# Nanobody mutations against peptidoglycan-associated lipoprotein

Target, peptidoglycan-associated lipoprotein from Halobacteriovoraceae: MDASDVDLELNADSDSGKTGPLQTVNFAYNSASLSSATKDKLRAAATFLKAASSVEVQVEGHCDERGGVQYNLALGERRAKAVRNYLVALGVSGSRISTISFGKERPVAFGHDESAWSQNRRGNFVITAK

Starting nanobody, numbered sequentially along the chain: EVQLQASGGGFVQPGGSLRLSCAASGSISSLDLVGWFRQAPGKEREFVSAISGSGSPDSYYADSVKGRFTISRDNSKNTVYLQMNSLRAEDTATYYCAPEDILANFDDDDYWGQGTQVTVSS

Co-folded model of the target and the binder:
């Protein structure tokens, strides 16, 4: 299936599974480093974005609950920027990718253990133009 | 850990050419991407070009340099090159090369090494 066959909706996000090749990426604790698994997802995302030239996205940076609000706002921003900059290094125009951090304020999993925390440490793609 | 050192900058007239080198302390084939970035005074550091470290080279360019700059690599010399043609005043900047893992700490100046200055001026 090539990228032109994907029907995307405005404001769809990757956490909800509605953004086709744009998949939520995850991070290790206290890190904005891109794992090999994350890089594989970002290579697929870049291929899609280069084929679907009218699509624009916002990358949301998210953290687990541990640590202070301001620290996690900054970490979320580092995560979102790392994702954006990798896509740019793969040939996606930076003007098509915005970033925002929600720190720890928008969890997708609720619990006080690694099974929840690992899901919350993430970069979420949101379709902002198509 | 592979360290990268940029060199080859200088003064050049508009329309001129310059070739930058990025020498690695180890094998560049161990890296996912080697990127070139630049920063003009008072501006944020920006992406210029990148090349994959292994396999058939995949090359990437910012829109502002596409068609004028060419990235290449010589794995036997552990070096990445940036050939800059048709230079313009707006290409004036300090140029840096870095592996892709710099992107986790992009805004932290301590993670960037010394760059090489390119000045395009009449």
């Amino acid at each position: 299936m090539d990228a032109s066959d994907v029907d995307l909706e405005l404001n769809a996000d990757s956490d909800s599974g509605k953004t086709g090749p744009l998949q939520t990426v995850n991070f290790a604790y206290n890190s904005a480093s891109l794992s090999s698994a994350t890089k594989d997802k970002l290579r697929a995302a870049a291929t899609f974005l280069k084929a679907a030239s009218s699509v624009e996205v916002q990358v949301e940076g998210h953290c687990d609950e541990r640590g202070g609000v301001q620290y996690n706002l900054a970490l979320g921003e580092r995560r979102a920027k790392a994702v954006r900059n990798y896509l740019v290094a793969l040939g996606v125009s930076g003007s098509r990718i915005s970033t925002i951090s929600f720190g720890k304020e928008r969890p997708v999993a609720f619990g006080h253990d690694e099974s929840a925390w690992s899901q919350n440490r993430r970069g979420n793609f949101v379709i902002t133009a198509k | 850990e592979v360290q990268l050192q940029a060199s080859g900058g200088g003064f050049v007239q508009p329309g001129g050419s310059l070739r930058l080198s990025c020498a690695a302390s180890g094998s560049i084939s161990s890296l996912d991407l080697v990127g070139w970035f630049r920063q003009a005074p008072g501006k944020e550091r920006e992406f210029v070009s990148a090349i994959s470290g292994s396999g058939s080279p995949d090359s990437y360019y910012a829109d502002s340099v596409k068609g004028r700059f060419t990235i290449s690599r010589d794995n036997s010399k552990n070096t990445v090159y940036l050939q800059m043609n048709s230079l313009r005043a707006e290409d004036t900047a300090t140029y840096y090369c870095a592996p892709e893992d710099i992107l986790a700490n992009f805004d932290d100046d301590d993670y960037w090494g010394q760059g090489t200055q390119v000045t395009v001026s009449s």

All structures and binding effects described here come from computation rather than measurement.

## The contacts of CDR1 and CDR3

Step 1. The binder's Leu33, in CDR1, rests against target Tyr86, while Phe106, in CDR3, grazes target Asn85. What does Leu33Val/Phe106Tyr do to the starting baseline?

Result: The variant is predicted to bind far more weakly, and no reliable binding arrangement emerges. Valine is shorter and may reach Tyr86 poorly, but this pair cannot separate the two effects.

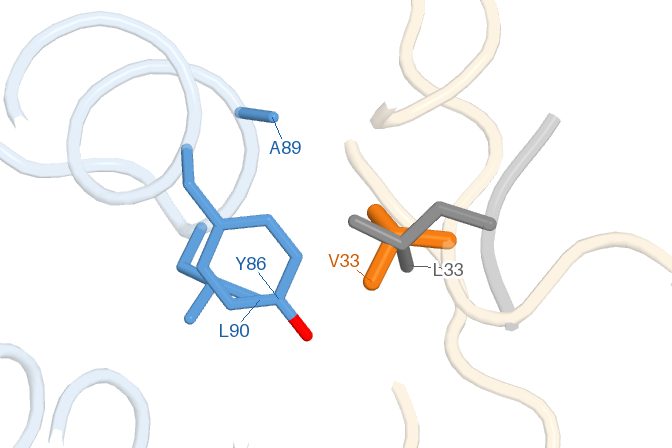
Leu33Val beside target Tyr86, Ala89 and Leu90, with the old side chain gray, the new one orange and target residues blue. Here and below, any dashes link polar atoms that lie close in one sampled model; some don't hold up in repeat predictions, and the text doesn't count them.

Step 2. In CDR3, Leu103 lies against target Asn85 and Tyr86. Ala104 touches target Ala32, and its backbone hydrogen-bonds to target Arg78. How does Leu103Tyr/Ala104Arg fare?

Result: Predicted affinity is much lower, with no dependable pose. Both side chains grow, which may crowd the loop, and arginine brings positive charge near Arg78.

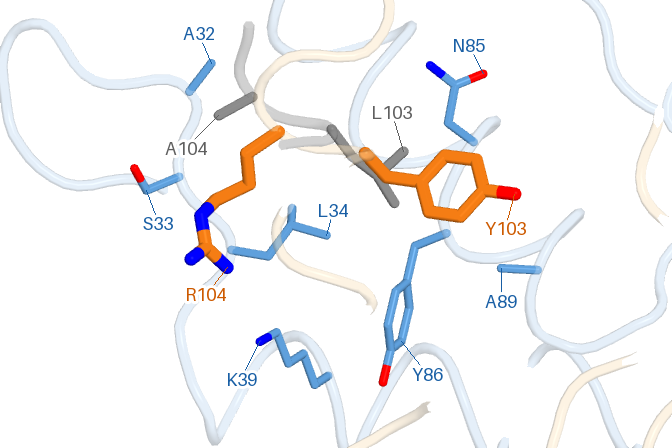
Leu103Tyr/Ala104Arg with target Ala32, Ser33, Asn85 and Tyr86.

Step 3. What happens with Leu33Phe/Phe106Gln, which makes the residue on target Tyr86 aromatic and the one near target Asn85 polar?

Result: The pair is computed to be strongly unfavorable. The binder's placement becomes uncertain, so no particular contact explains the loss.

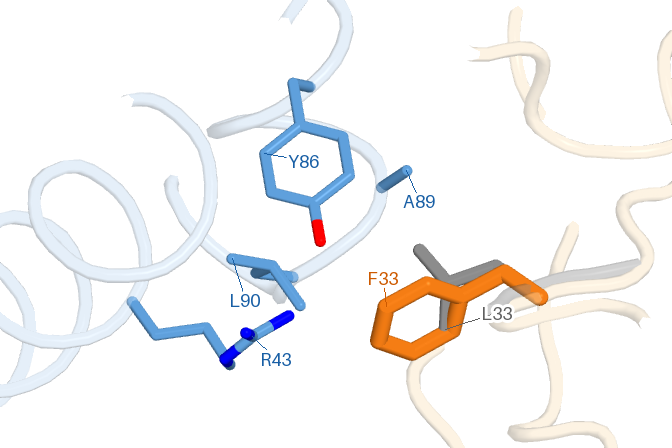
Leu33Phe, overlaid on the baseline pose, near target Arg43, Tyr86 and Leu90.

Step 4. Leu103Val/Ala104Phe shrinks the side chain on target Asn85 and Tyr86 and enlarges the one on target Ala32. What is the effect?

Result: It is expected to reduce affinity sharply, again without a trustworthy pose. Bulk may not be transferable between these neighbors, since each faces a different patch.

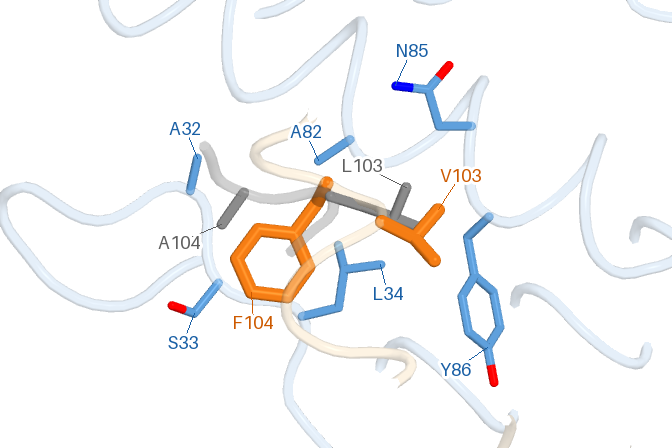
Leu103Val/Ala104Phe with target Ala32, Ser33, Asn85 and Tyr86.

Step 5. Binder Asp32, in CDR1, forms a salt bridge with target Arg43 and both hydrogen-bonds to and leans on target Tyr86, which Leu103 also touches. What follows from Asp32Tyr/Leu103Tyr?

Result: The mutations are predicted to destabilize the complex greatly, and its geometry is unresolved. Tyrosine cannot replace the charge pairing with Arg43, though Leu103Tyr may contribute too.

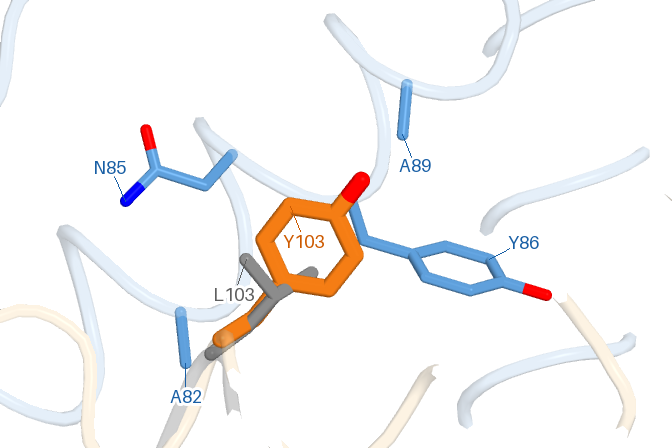
Leu103Tyr, overlaid on the baseline pose, among target Ala82, Asn85, Tyr86 and Ala89.

## The region around target Lys39

Step 6. Binder Ser54, in CDR2, has no persistent target contact. Glu100, in CDR3, lies against target Lys39 and Tyr86 and forms a salt bridge with the lysine. How does Ser54Asn/Glu100Asp compare?

Result: It is predicted to bind more tightly and becomes the baseline. Asp100 keeps the salt bridge and the Tyr86 contact, while binder Asp32 gains its own salt bridge to Lys39. Asn54 still makes no lasting contact. The shorter acid plausibly lets both aspartates share the lysine, although neither mutation is tested alone.

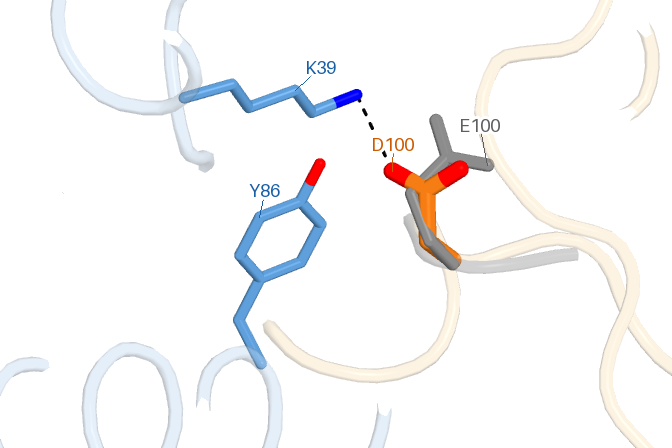
Glu100Asp beside target Lys39 and Tyr86.

## The target's Ala32 loop and the Arg78–Leu90 helix

Step 7. Binder Ala104 now touches target Ala32 and Ser33 while keeping its backbone bond to Arg78, and Phe106 still skims target Asn85. What does Ala104Gly/Phe106Glu do?

Result: Predicted affinity falls steeply, and no pose is well supported. Glycine removes the contacting methyl group and may loosen CDR3, while glutamate replaces a ring with a charge. Either could matter.

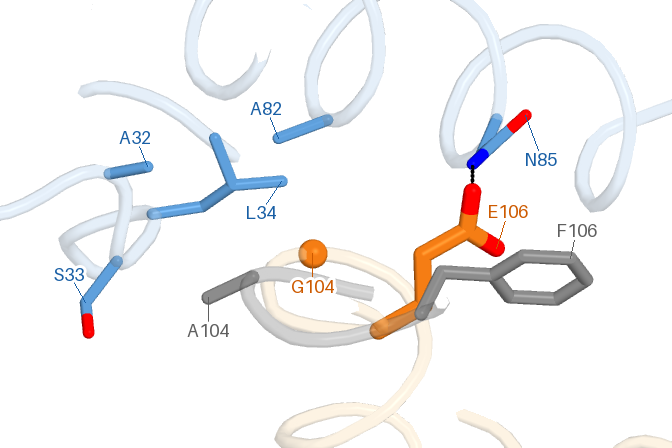
Ala104Gly/Phe106Glu with target Ala32, Ser33 and Asn85.

Step 8. Binder Asp107, in CDR3, forms a salt bridge with target Lys81, next to Phe106 and its light contact with target Asn85. How does Phe106Val/Asp107Ser fare?

Result: The change is computed to be highly unfavorable, leaving the binding mode uncertain. Serine cannot balance the charge of Lys81, and losing the neighboring ring may add to the cost.

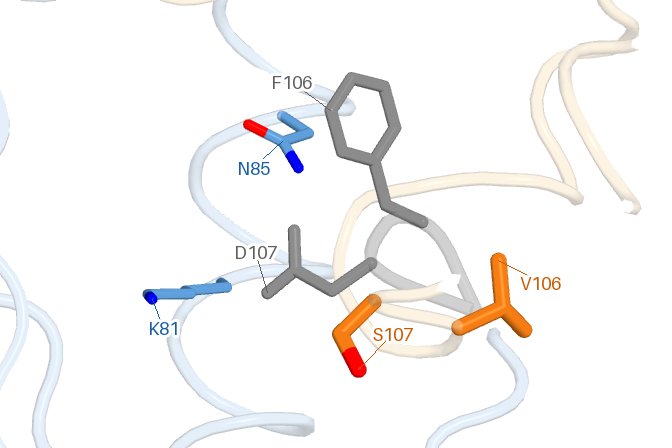
Phe106Val/Asp107Ser with target Lys81 and Asn85.

Step 9. Binder Asp32 bridges target Lys39 and Arg43 and hydrogen-bonds to Tyr86, while Ala104 sits against the target's Ala32 loop. What comes of lengthening both with Asp32Glu/Ala104Met?

Result: Much weaker binding is predicted, with no credible pose. Glutamate preserves the charge, so a mismatch in reach or room at either position is a reasonable guess.

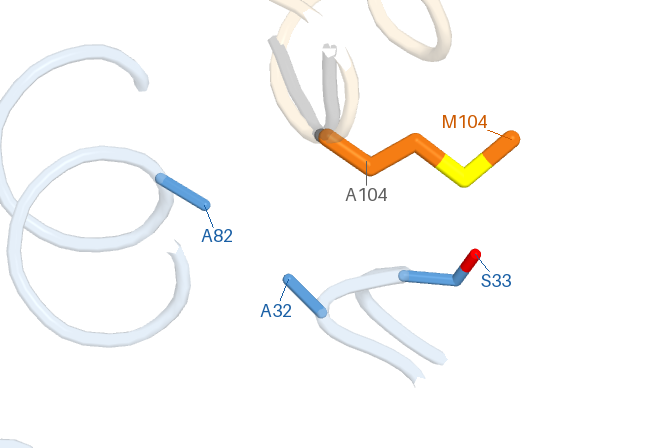
Ala104Met near target Ala32, Ser33 and Ala82.

Step 10. Leu33Gln/Ala104Ser puts polar groups on the binder side chains touching target Tyr86 and the Ala32 loop. What is the outcome?

Result: The pair is expected to reduce affinity greatly, and the binder has no clear placement. Burying polar groups without hydrogen-bond partners is costly, which could apply at either site.

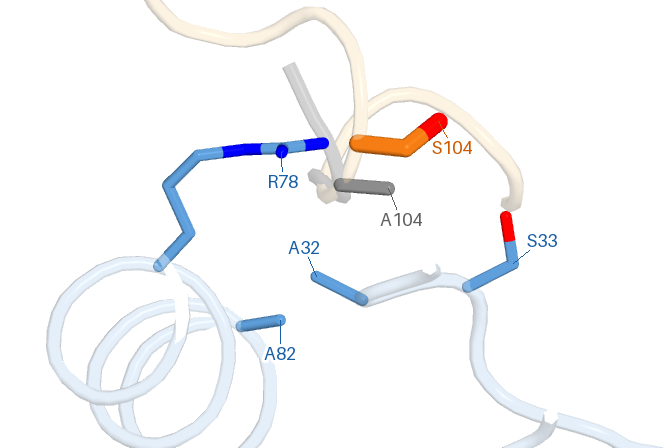
Ala104Ser, overlaid on the baseline pose, near target Ala32, Ser33 and Arg78.

Step 11. What does Leu33Tyr/Asp107Gly do to a binder whose Leu33 meets target Tyr86 and whose Asp107 pairs with target Lys81?

Result: It is predicted to destabilize the complex severely, with no reliable structure. As in step 8, the acid facing Lys81 is gone, suggesting that it matters, but both losses involve another mutation.

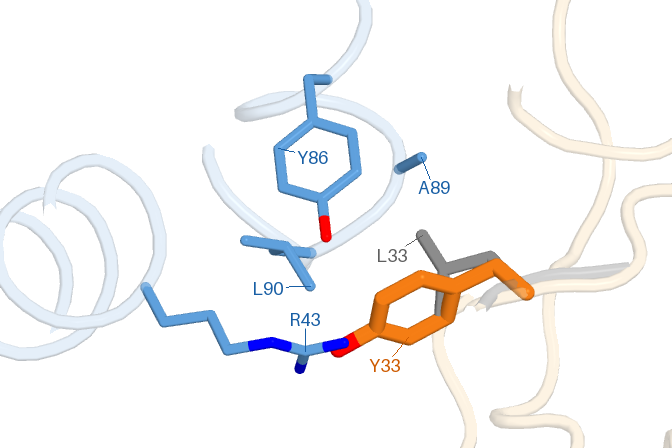
Leu33Tyr, overlaid on the baseline pose, near target Arg43, Tyr86 and Leu90.

Step 12. Binder Leu33 and Leu103 both contact target Tyr86, and Leu103 also meets Asn85. How does Leu33Phe/Leu103Phe compare?

Result: Predicted affinity is far lower. Phe33 stays on Tyr86, and Phe103 extends its contacts to target Ala82 and Ala89. However, binder Asp32 loses its hydrogen bond to Tyr86, and Ala104 and Asn105 lose theirs to target Arg78. The rings probably shift the loops, so the added nonpolar contact comes at the expense of polar bonds.

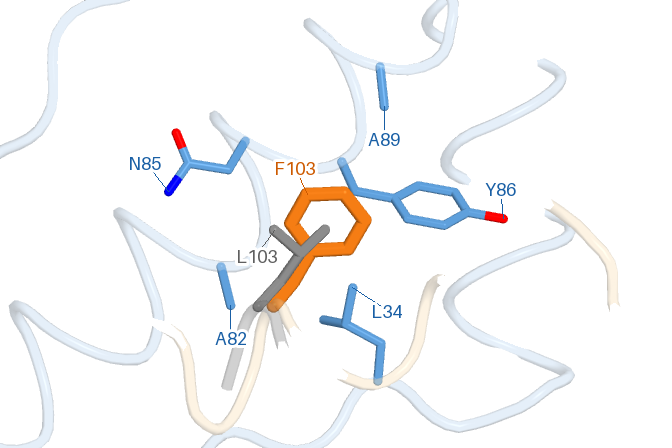
Leu103Phe among target Ala82, Asn85, Tyr86 and Ala89.

## The rim of the interface and the area around target Tyr86

Step 13. In CDR3, Asp101 only brushes target Lys39, as Phe106 does target Asn85. What is the effect of Asp101Ser/Phe106Tyr?

Result: The pair is expected to enhance affinity and is carried forward as the baseline. Ser101 has no consistent target contact and Tyr106 remains marginal on Asn85, so the contacts do not explain the gain. Tyrosine's acceptance here makes Leu33Val the likelier cause of the loss in step 1, although the backgrounds differ.

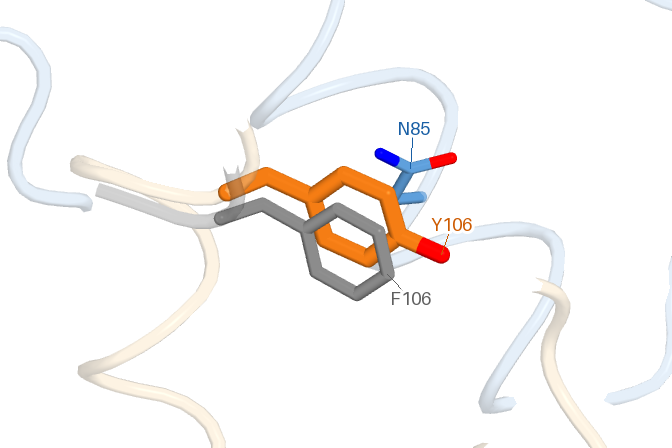
Phe106Tyr beside target Asn85.

Step 14. Binder Ala50, in CDR2, lies just within reach of target Ala89, and Tyr106 just within reach of target Asn85. What does enlarging both with Ala50Met/Tyr106Trp do?

Result: This is computed to be very unfavorable. Met50 still only grazes Ala89, while Trp106 makes fuller contact with Asn85. Those contacts do not account for the loss, though the extra bulk might strain the binder's loops.

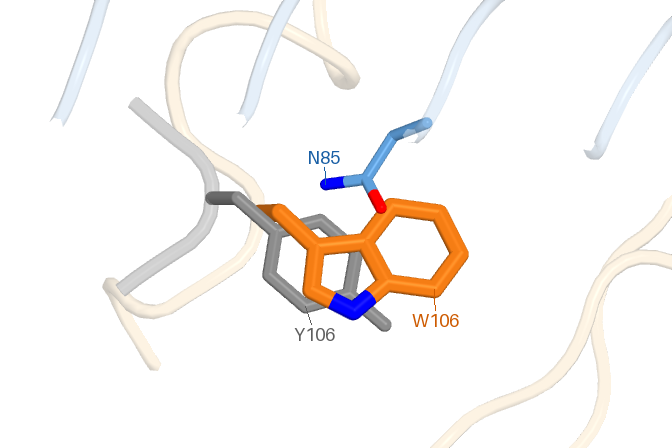
Tyr106Trp beside target Asn85.

Step 15. Leu33Phe/Tyr106Leu adds a ring at the contact with target Tyr86 and removes the one near target Asn85. How does the exchange fare?

Result: The variant is predicted to bind much more weakly and has no settled pose. Leu33Phe recurs in the losses of steps 3 and 12, which casts suspicion on it without isolating it.

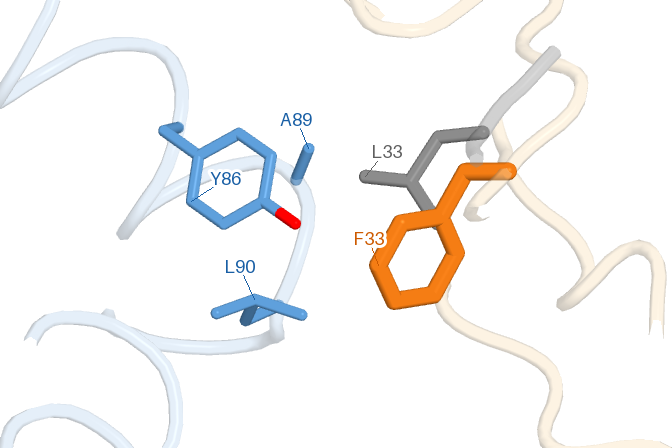
Leu33Phe near target Tyr86, Ala89 and Leu90.

Step 16. What happens when Leu33Lys/Ala104Asn places a positive charge at the contact with target Tyr86 and an amide at the contact with target Ala32 and Ser33?

Result: A large drop in affinity is predicted, and the arrangement is uncertain. Lysine may be repelled by nearby target Arg43, and asparagine may fit poorly where alanine sat.

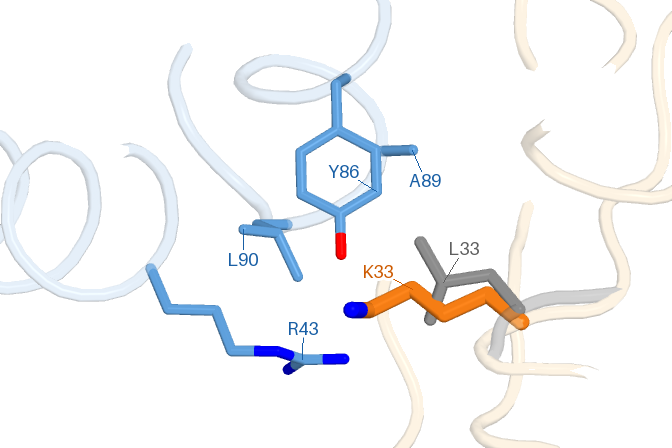
Leu33Lys, overlaid on the baseline pose, near target Arg43, Tyr86 and Leu90.

Step 17. Binder Leu103 covers target Asn85 and Tyr86, while Tyr106 lightly touches Asn85. What do the beta-branched side chains of Leu103Thr/Tyr106Ile do?

Result: They are predicted to destabilize the complex substantially. Thr103 keeps both contacts, adds target Ala82 and makes a backbone hydrogen bond to Asn85, and Ile106 rests more fully on Asn85. The contacts leave the loss unexplained, though branching near the backbone might disfavor the loop's bound shape.

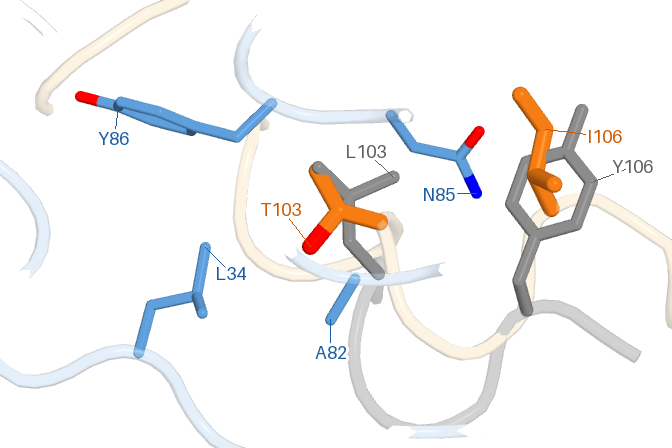
Leu103Thr/Tyr106Ile with target Ala82, Asn85 and Tyr86.

## The complex as a whole

The best design is the baseline from step 13, carrying Ser54Asn/Glu100Asp/Asp101Ser/Phe106Tyr. It is predicted to bind far more tightly than the starting nanobody, with a confidently modelled interface.

Final sequence: EVQLQASGGGFVQPGGSLRLSCAASGSISSLDLVGWFRQAPGKEREFVSAISGNGSPDSYYADSVKGRFTISRDNSKNTVYLQMNSLRAEDTATYYCAPDSILANYDDDDYWGQGTQVTVSS

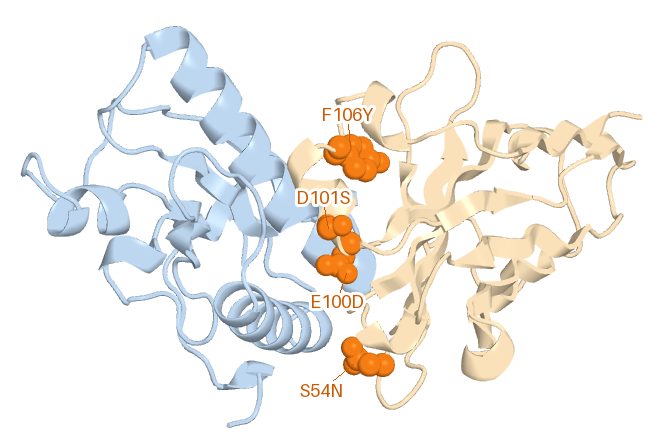
The final complex, with the target pale blue, the binder pale orange and the side chains that differ from the start as orange spheres.

## What this target wants from a binder

The predictions favor acidic side chains facing the target's basic residues. Binder Asp32 pairs with Lys39 and Arg43, Asp100 with Lys39, and Asp107 with Lys81. Binder Asn105 and the backbone of Ala104 add hydrogen bonds to target Arg78.

Target Tyr86 is the hub, receiving a hydrogen bond from binder Asp32 and contacts from Asp100, Leu33 and Leu103. Leucine is favored at both 33 and 103, and alanine at 104 against the target's Ala32 loop. Every variant that changes one of these has much lower predicted affinity, though always with two mutations at once. In the framework, binder Phe47 lies on target Val88 and Ala89, and Tyr60 on Ala89, Leu90 and Gly91. Neither is varied.

The predicted gains come from a shorter acid at 100 together with changes at the periphery, including tyrosine at 106. The predictions argue against removing the salt-bridging acids, resizing the central nonpolar side chains or making them polar, and pursuing extra contact at the cost of the hydrogen bonds to Arg78 and Tyr86.